Designing a nanobody against a helix-turn-helix protein

The target is a helix-turn-helix domain-containing protein from Negativibacillus massiliensis.

Target sequence: MYGRRLRELRISLGYTQKQLADSLGISAESVSMYELGKRRPQKEIQQRINHLFCVTDQYFSQETEKDRVEELMMEIKRRI

Starting nanobody, numbered sequentially along the chain: DVQLQASGGGSVQAGGSLRLSCVASQNISDSNIMGWYRQVPGSQRERVALIHSSRIIYAGSVEGRFTISRDNAKNSIYLQMNNLKPEDSAVYYCRALFGREYWGQGTQVTVSS

Predicted starting complex, target first:
């Protein structure tokens, strides 16, 4: 999920939502909406994020331990 | 695929110093996000230090004692650890973003009182 990965990246790098927003030329409210998954950023903003952090779209699709735990929980729920 | 090789760990007495090194298998630049994390068994990894362009961030518990630096010509970052304490004992990992996230294998630091 893009929003969760963006939030994790921002926090791990010590950016506040405002600091990230300033670097991207957007509002802190927009960053919050993207991170909560309430709105997906347009491709231009996604590319600015990629440039700022030296990542590609692959970073945001890369499976994390959190993704794996969520999948396991869904599997357990389905068997019960 | 990017490899990160961490080294420089070891055993020291409290008050001592160590310097960790992390060498990347590809060229690095100031725009690459790189840093040091540490983990004790049973705990999550915690951020110790991070460098991105002119932005440097330290964990509060190490500020003033640890210094992160980058040498792009050697494809490396370093962590100078001074005035080491027993609570600094952990496995130290380097992390870098080169399109995606990469982690080194870790280097053990043990501080005895």

Every structure and binding outcome here is predicted by computer, and none comes from an experiment.

Step 1. What happens when the starting nanobody, the first reference, receives Arg55Val in its CDR2 binding loop and Gly99Arg and Arg100Ser in CDR3?

Result: It is predicted to bind more weakly. The replacements remove a positive charge from CDR2 and shift another along CDR3, but neither design has a reliable placement on the target, so contacts cannot explain the loss.

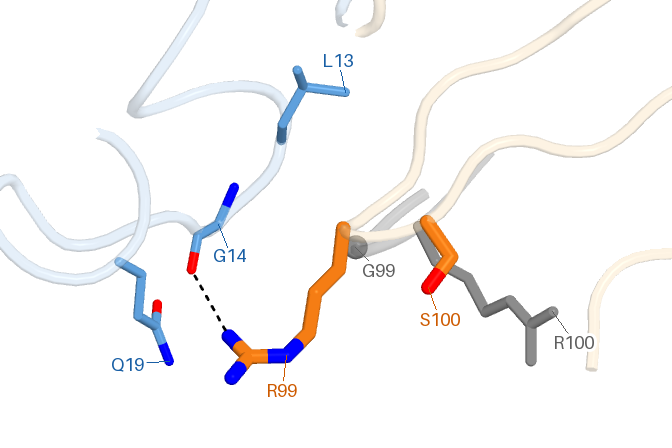
Gly99Arg and Arg100Ser with target Leu13, Gly14 and Gln19, the old binder overlaid on the new pose, with old side chains gray, new ones orange and target residues blue. Here and below, any dashes link polar atoms that lie close in one sampled model; the text follows the consensus of the predictions, so the two can differ.

Step 2. What do Arg55Asn and Ile57Leu in CDR2 do alongside Glu101Val in CDR3?

Result: The predicted effect is negative. Two charged side chains become neutral and a hydrophobic one changes its branching, yet the binding site stays uncertain.

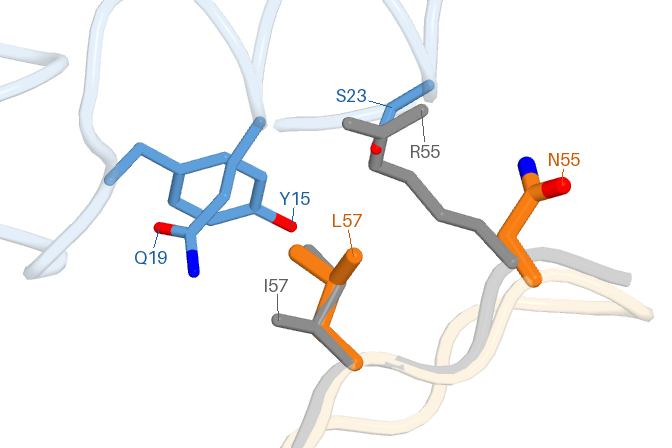
Arg55Asn and Ile57Leu, overlaid beside target Tyr15, Gln19 and Ser23.

Step 3. How does CDR2 respond to His52Ile, Arg55Val and Ile57Asn?

Result: Weaker binding is predicted. The loop becomes more hydrophobic at two positions and more polar at a third, with no dependable contacts to show which change matters.

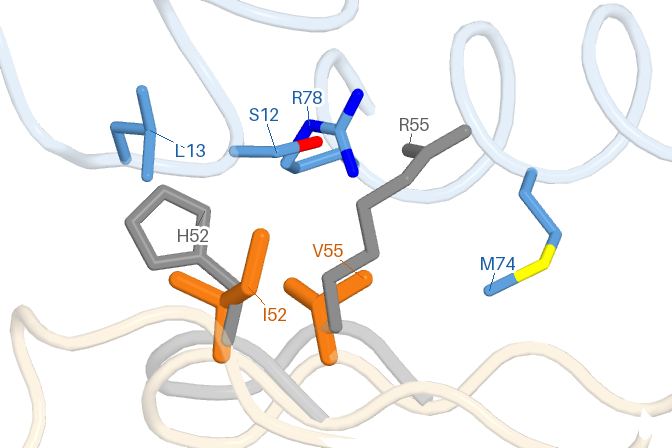
Arg55Val and His52Ile, overlaid beside target Ser12, Leu13, Met74 and Arg78.

Step 4. What follows from Asn32Ser in CDR1, Leu50Asp in CDR2 and Leu97Asp in CDR3?

Result: This variant is expected to bind more weakly. Aspartate is much harder to bury than leucine, a possible cause that the uncertain structures cannot confirm.

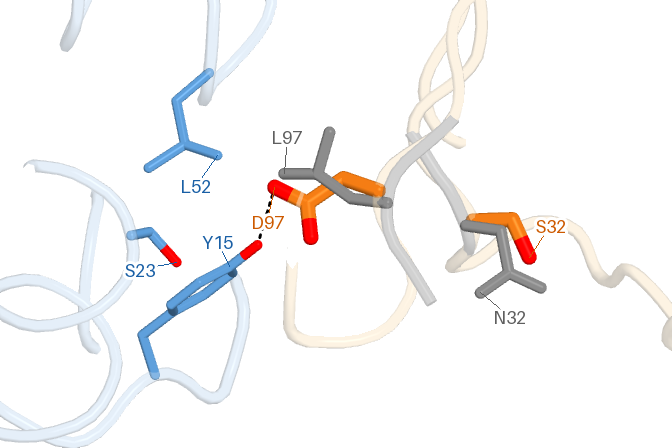
Leu97Asp and Asn32Ser, overlaid beside target Tyr15, Ser23 and Leu52.

Step 5. What does Asn32Tyr in CDR1 do alone?

Result: Its predicted effect is negative. Exchanging a small amide for an aromatic ring leaves the nanobody without a well-defined placement, and the loss is unexplained.

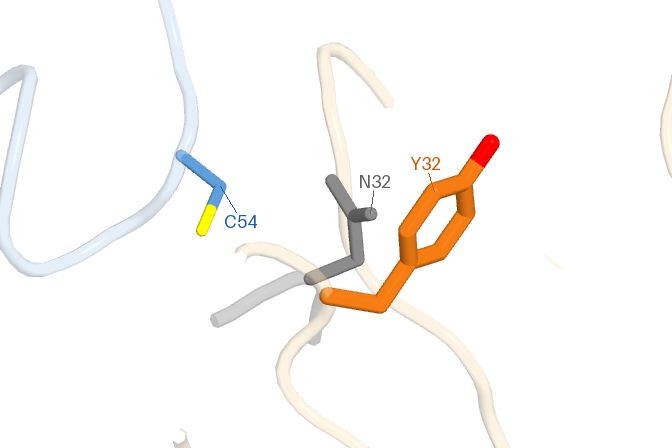
Asn32Tyr with target Cys54.

Step 6. How does Arg55Met in CDR2 combine with Gly99Ala and Arg100Ser in CDR3?

Result: The combination is predicted to bind more weakly. Removing two positive charges and a flexible glycine yields no interface clear enough to interpret. The starting nanobody remains the reference.

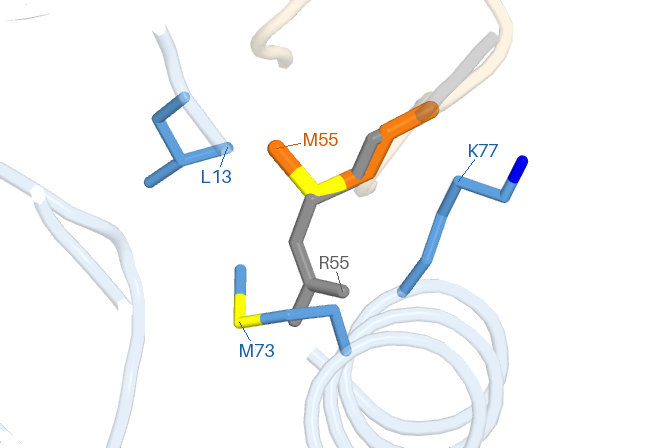
Arg55Met, overlaid beside target Leu13, Met73 and Lys77.

Step 7. What happens with Ile57Leu in CDR2 and Arg100Leu and Glu101Gln in CDR3?

Result: The nanobody is predicted to bind far more tightly and becomes the reference. It now takes a definite position, with binder Leu57 against target Gly14, binder Leu100 against target Gln58 and Tyr59, and binder Gln101 also against that tyrosine.

Target Gln58 and Tyr59 lie in a helix. Leucine offers nonpolar surface to the tyrosine ring, and glutamine keeps glutamate's reach without its charge, so this patch plausibly suits neutral partners. Ile57Leu and a neutral residue 101 also appear in step 2, which makes Leu100 a tempting explanation, but no replacement is isolated.

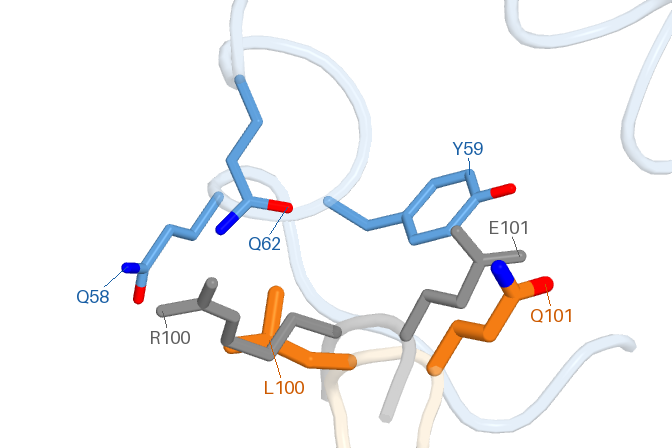
Arg100Leu and Glu101Gln with target Gln58, Tyr59 and Gln62.

Step 8. What does Asn32Tyr in CDR1 do in this reference?

Result: The predicted effect is positive, and Tyr32 joins the reference. Like the asparagine, it only grazes target Cys54. The differences lie elsewhere: binder Ile33 and His52 now rest against that cysteine, while binder Arg47 and Arg55 lose hydrogen bonds to the backbone of target Ser12 and Gly14, respectively.

The ring may act indirectly by adjusting how the loops sit. Its opposite effect in step 5 shows that a replacement's value depends on the surrounding sequence.

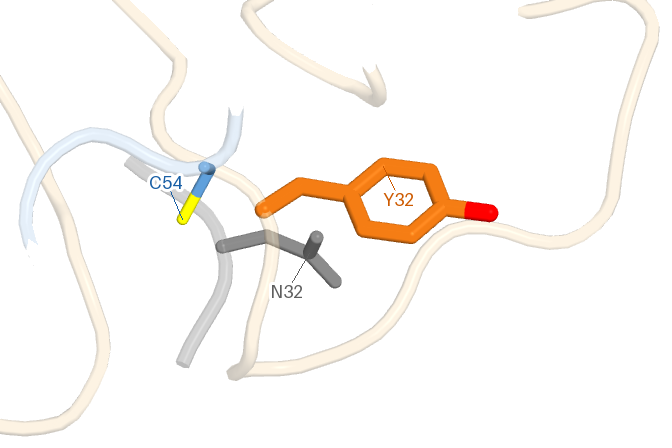
Asn32Tyr with target Cys54.

Step 9. What comes of Ile33Val in CDR1, Ser53Trp in CDR2 and Phe98Asp in CDR3?

Result: Far weaker binding is predicted, and the placement becomes unreliable. In the reference, binder Ile33 lies against target Leu13, Phe53 and Cys54, binder Phe98 brushes the cysteine, and binder Ser53 has no lasting contact. Valine may fill the hydrophobic patch less well, and aspartate brings a charge near it, but the bulky tryptophan could also be responsible.

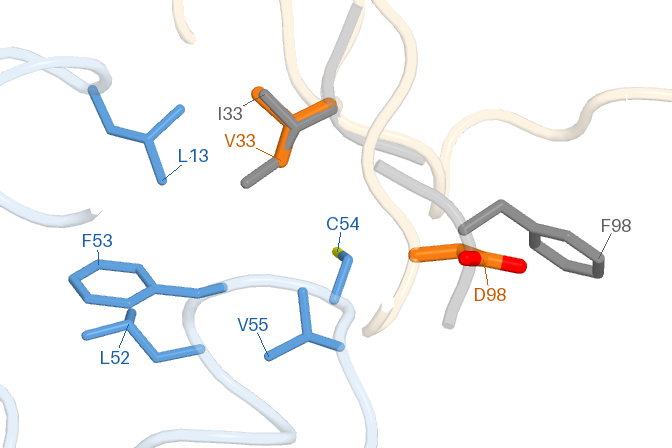
Ile33Val and Phe98Asp, overlaid beside target Leu13, Phe53, Cys54 and Val55.

Step 10. What if Ser53Trp and Phe98Asp are paired instead with Leu50Val in CDR2?

Result: This design is also predicted to bind far more weakly, with no settled placement. Binder Leu50 touches target Leu13 in the reference, and valine has a shorter reach. The two replacements shared with step 9 are natural suspects, although this comparison cannot separate the three.

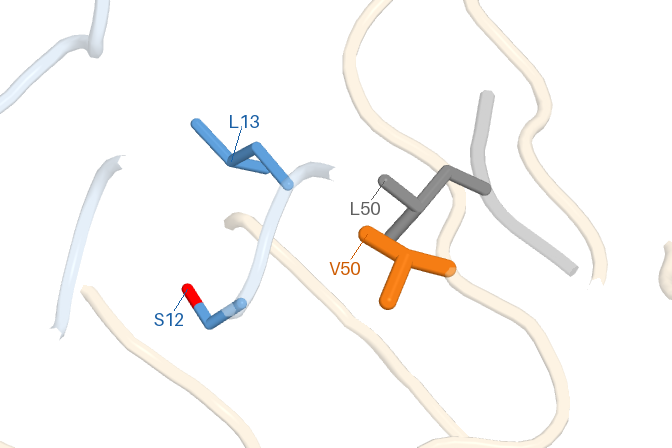
Leu50Val with target Ser12 and Leu13.

Step 11. How does the reference respond to Arg55Asn in CDR2 with Leu100Gly and Gln101Ala in CDR3?

Result: The predicted effect is strongly negative. Before the change, binder Arg55 lies along target Tyr15, while binder Leu100 and Gln101 cover the target's Gln58 and Tyr59 patch. All three side chains shrink, probably giving up useful surface at both tyrosines, and the complex can no longer be modelled with confidence.

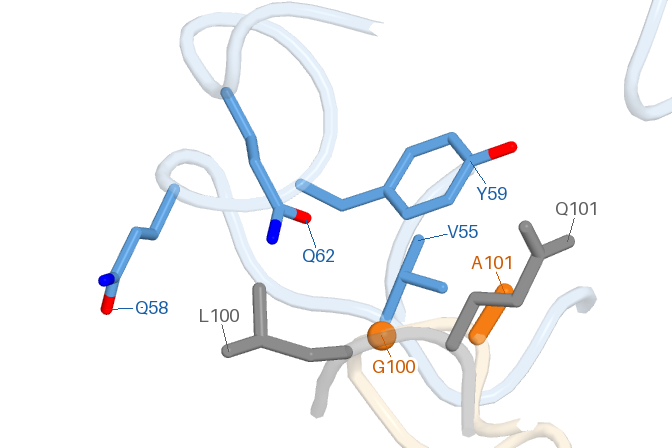
Leu100Gly and Gln101Ala, overlaid beside target Val55, Gln58, Tyr59 and Gln62.

Step 12. What is the effect of Ile33Asn in CDR1, Ser54Asp in CDR2 and Leu100Gly in CDR3?

Result: The variant is expected to bind much more weakly. Binder Asn33 only skims target Leu13, Phe53 and Cys54, where isoleucine sits snugly, and binder Gly100 keeps none of leucine's steady contacts. Binder His52 also leaves target Cys54, although binder Arg47 gains contact with target Gly14. Binder position 54 has no regular partner in either form. Lost hydrophobic contact at binder positions 33 and 100 is the likeliest reading.

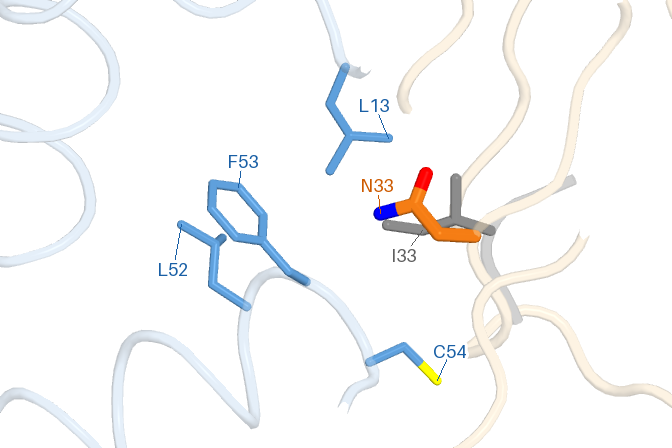
Ile33Asn with target Leu13, Leu52, Phe53 and Cys54.

Step 13. What do His52Leu and Arg55Gly in CDR2 do together with Leu100Asn in CDR3?

Result: Predicted binding is far weaker, and no clear interface remains. The original side chains meet target Cys54, Tyr15 and the Gln58 and Tyr59 pair, respectively. Asparagine is near leucine in size but polar, so it may suit that last patch poorly, though either CDR2 replacement could contribute.

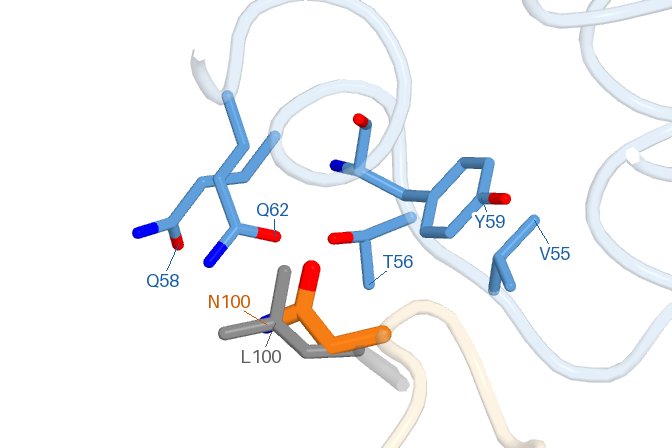
Leu100Asn, overlaid beside target Thr56, Gln58 and Tyr59.

Step 14. How does the design fare with Ile33Lys in CDR1, Leu50Phe in CDR2 and Gly99Thr in CDR3?

Result: It is predicted to bind far more weakly and loses its defined placement. Lysine puts a charge where binder Ile33 meets the hydrophobic patch, and phenylalanine may crowd target Leu13. In the reference, the backbone of binder Gly99 forms hydrogen bonds with the backbone of target Cys54 and Thr56, and also bonds to that threonine's side chain. Glycine's small size and flexibility may allow a close approach that a branched residue obstructs. Any of the three could account for the loss.

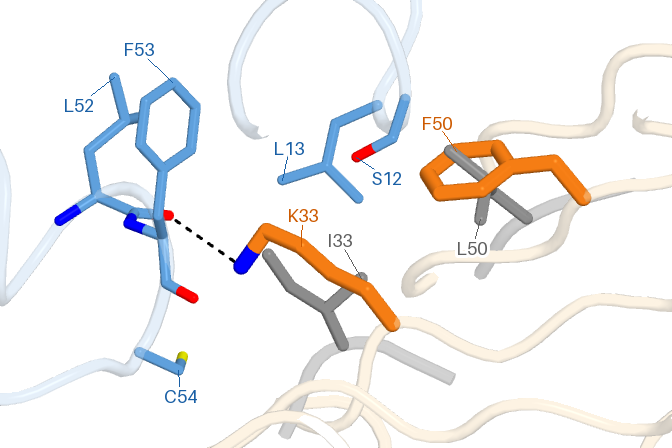
Ile33Lys and Leu50Phe with target Ser12, Leu13, Phe53 and Cys54.

Step 15. What follows from Ile33Arg in CDR1 with Arg95Gln and Leu100Thr in CDR3?

Result: The predicted effect is large and negative, leaving the placement uncertain. In the reference, binder Arg95 makes a hydrogen bond to target Ser12, which the shorter glutamine may not reach. Arginine at binder position 33 brings charge to the hydrophobic patch, and threonine offers target Tyr59 less nonpolar surface than leucine does. Their separate shares are unknown.

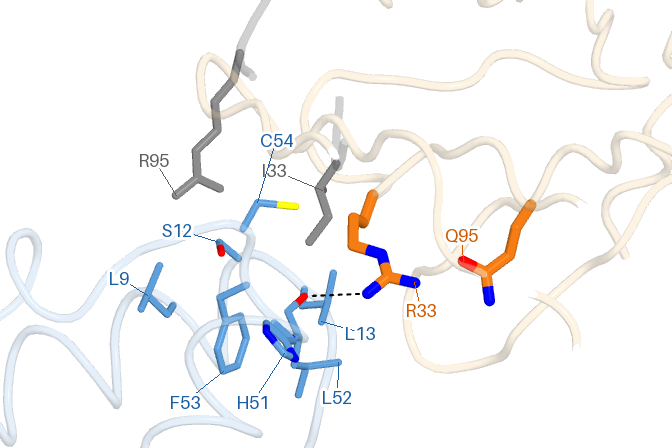
Ile33Arg and Arg95Gln with target Ser12, Leu13, Phe53 and Cys54.

Step 16. What does Ser53Trp in CDR2 do by itself?

Result: The nanobody is predicted to bind much more weakly. Neither side chain touches the target consistently, so contacts do not explain this; the large ring might disturb the loop's shape. Because it is so costly alone, steps 9 and 10 say little about Ile33Val, Leu50Val or Phe98Asp.

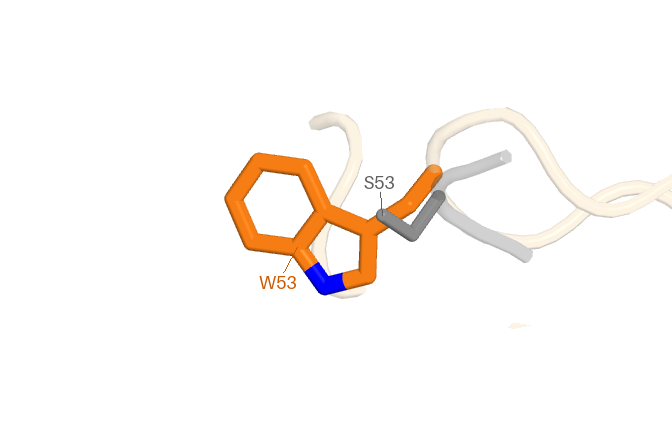
Ser53Trp, with no target residue near enough to be drawn.

Step 17. What happens with Asp30Ser in CDR1 and Leu50Val and Leu57Ile in CDR2?

Result: Tighter binding is predicted, and all three replacements enter the reference. Binder position 30 loses its charge and has no stable contact before or after. Binder Val50 keeps leucine's contact with target Leu13, while the restored Ile57 touches target Gly14 more lightly than leucine does.

In the binder's framework, Tyr37 gains contact with target Ser12, and Arg47 settles against target Gly14 while losing a hydrogen bond to the backbone of target Ile11. Binder Arg55 regains its bond to the backbone of target Gly14. The smaller valine may let this face sit closer, but the credit belongs to the group.

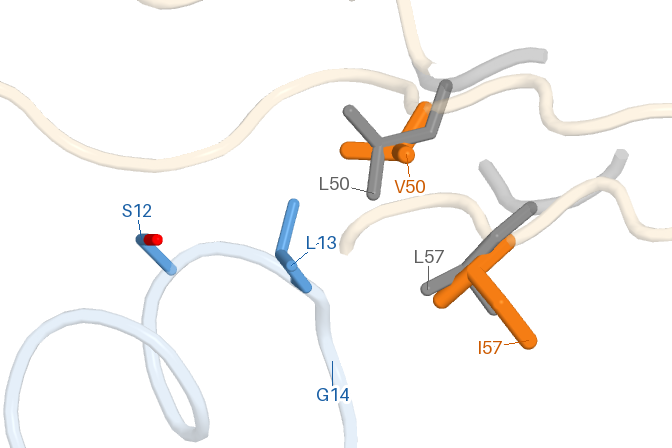
Leu50Val and Leu57Ile with target Ser12, Leu13 and Gly14.

Step 18. What is the effect of Ser54Asp alone in CDR2?

Result: Predicted binding is about unchanged, and the reference keeps its serine. Neither residue has a steady target partner. Binder Arg55 loses its hydrogen bond to the backbone of target Gly14, suggesting that this bond is dispensable. Although the background differs, the outcome also points to the other two replacements as the problem in step 12.

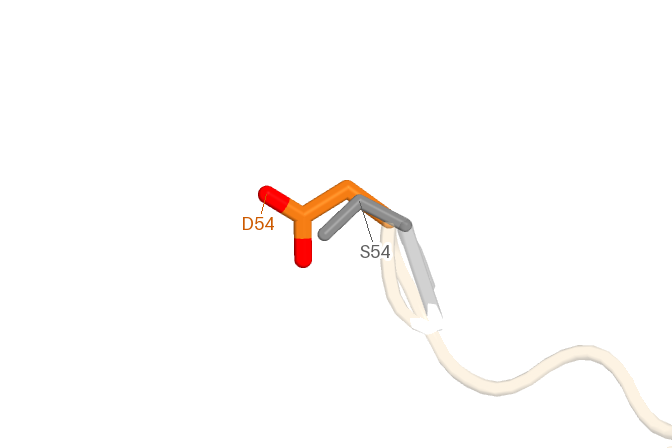
Ser54Asp, with no target residue near enough to be drawn.

Step 19. How does the reference respond to Arg95Ser in CDR3?

Result: The variant is predicted to bind far more weakly and cannot be placed reliably. Binder Arg95 hydrogen-bonds to target Ser12, and serine is probably too short to span that gap. This single replacement shows that the arginine matters in the model, whether through its bond, its charge or its bulk.

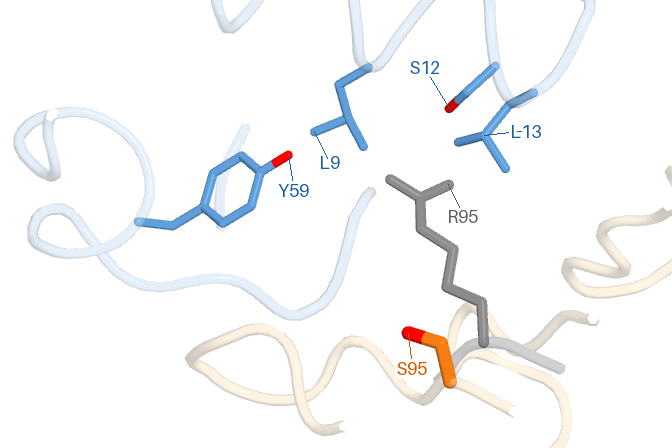
Arg95Ser with target Leu9, Ser12, Leu13 and Tyr59.

The best design overall is the reference from step 17, which differs from the start by Asp30Ser, Asn32Tyr, Leu50Val, Arg100Leu and Glu101Gln. It is predicted to bind far more tightly than the starting nanobody, and its interface is modelled with moderate confidence.

Final sequence: DVQLQASGGGSVQAGGSLRLSCVASQNISSSYIMGWYRQVPGSQRERVAVIHSSRIIYAGSVEGRFTISRDNAKNSIYLQMNNLKPEDSAVYYCRALFGLQYWGQGTQVTVSS

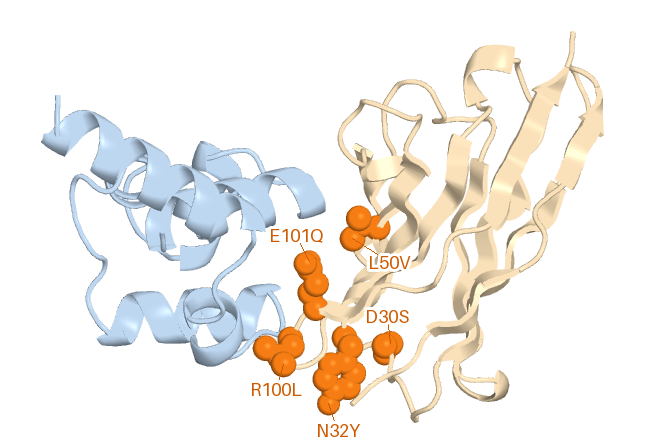
The whole final complex, with the target pale blue, the binder pale orange and side chains that differ from the start as orange spheres.

The predictions favor a binder that covers the target's hydrophobic patch with aliphatic side chains: Ile33 against target Leu13, Phe53 and Cys54, Val50 against target Leu13, and Leu97 against target Leu13 and Val55. In CDR3 they favor a long Arg95 reaching target Ser12, Gly99 pairing its backbone with target Cys54 and Thr56, and uncharged Leu100 and Gln101 on the helix that carries target Tyr59.

Around this core, binder His52 meets target Cys54, and binder Tyr37, Arg47 and Arg55 line the target stretch from Ser12 to Tyr15. A tyrosine at binder position 32 is favored once the interface is established. The clearest things to avoid, each tested alone, are tryptophan at binder position 53 and serine at 95. On the less direct evidence of combined replacements, the predictions also disfavor polar or charged residues at binder position 33, small or polar ones at 100, and giving up the glycine at 99.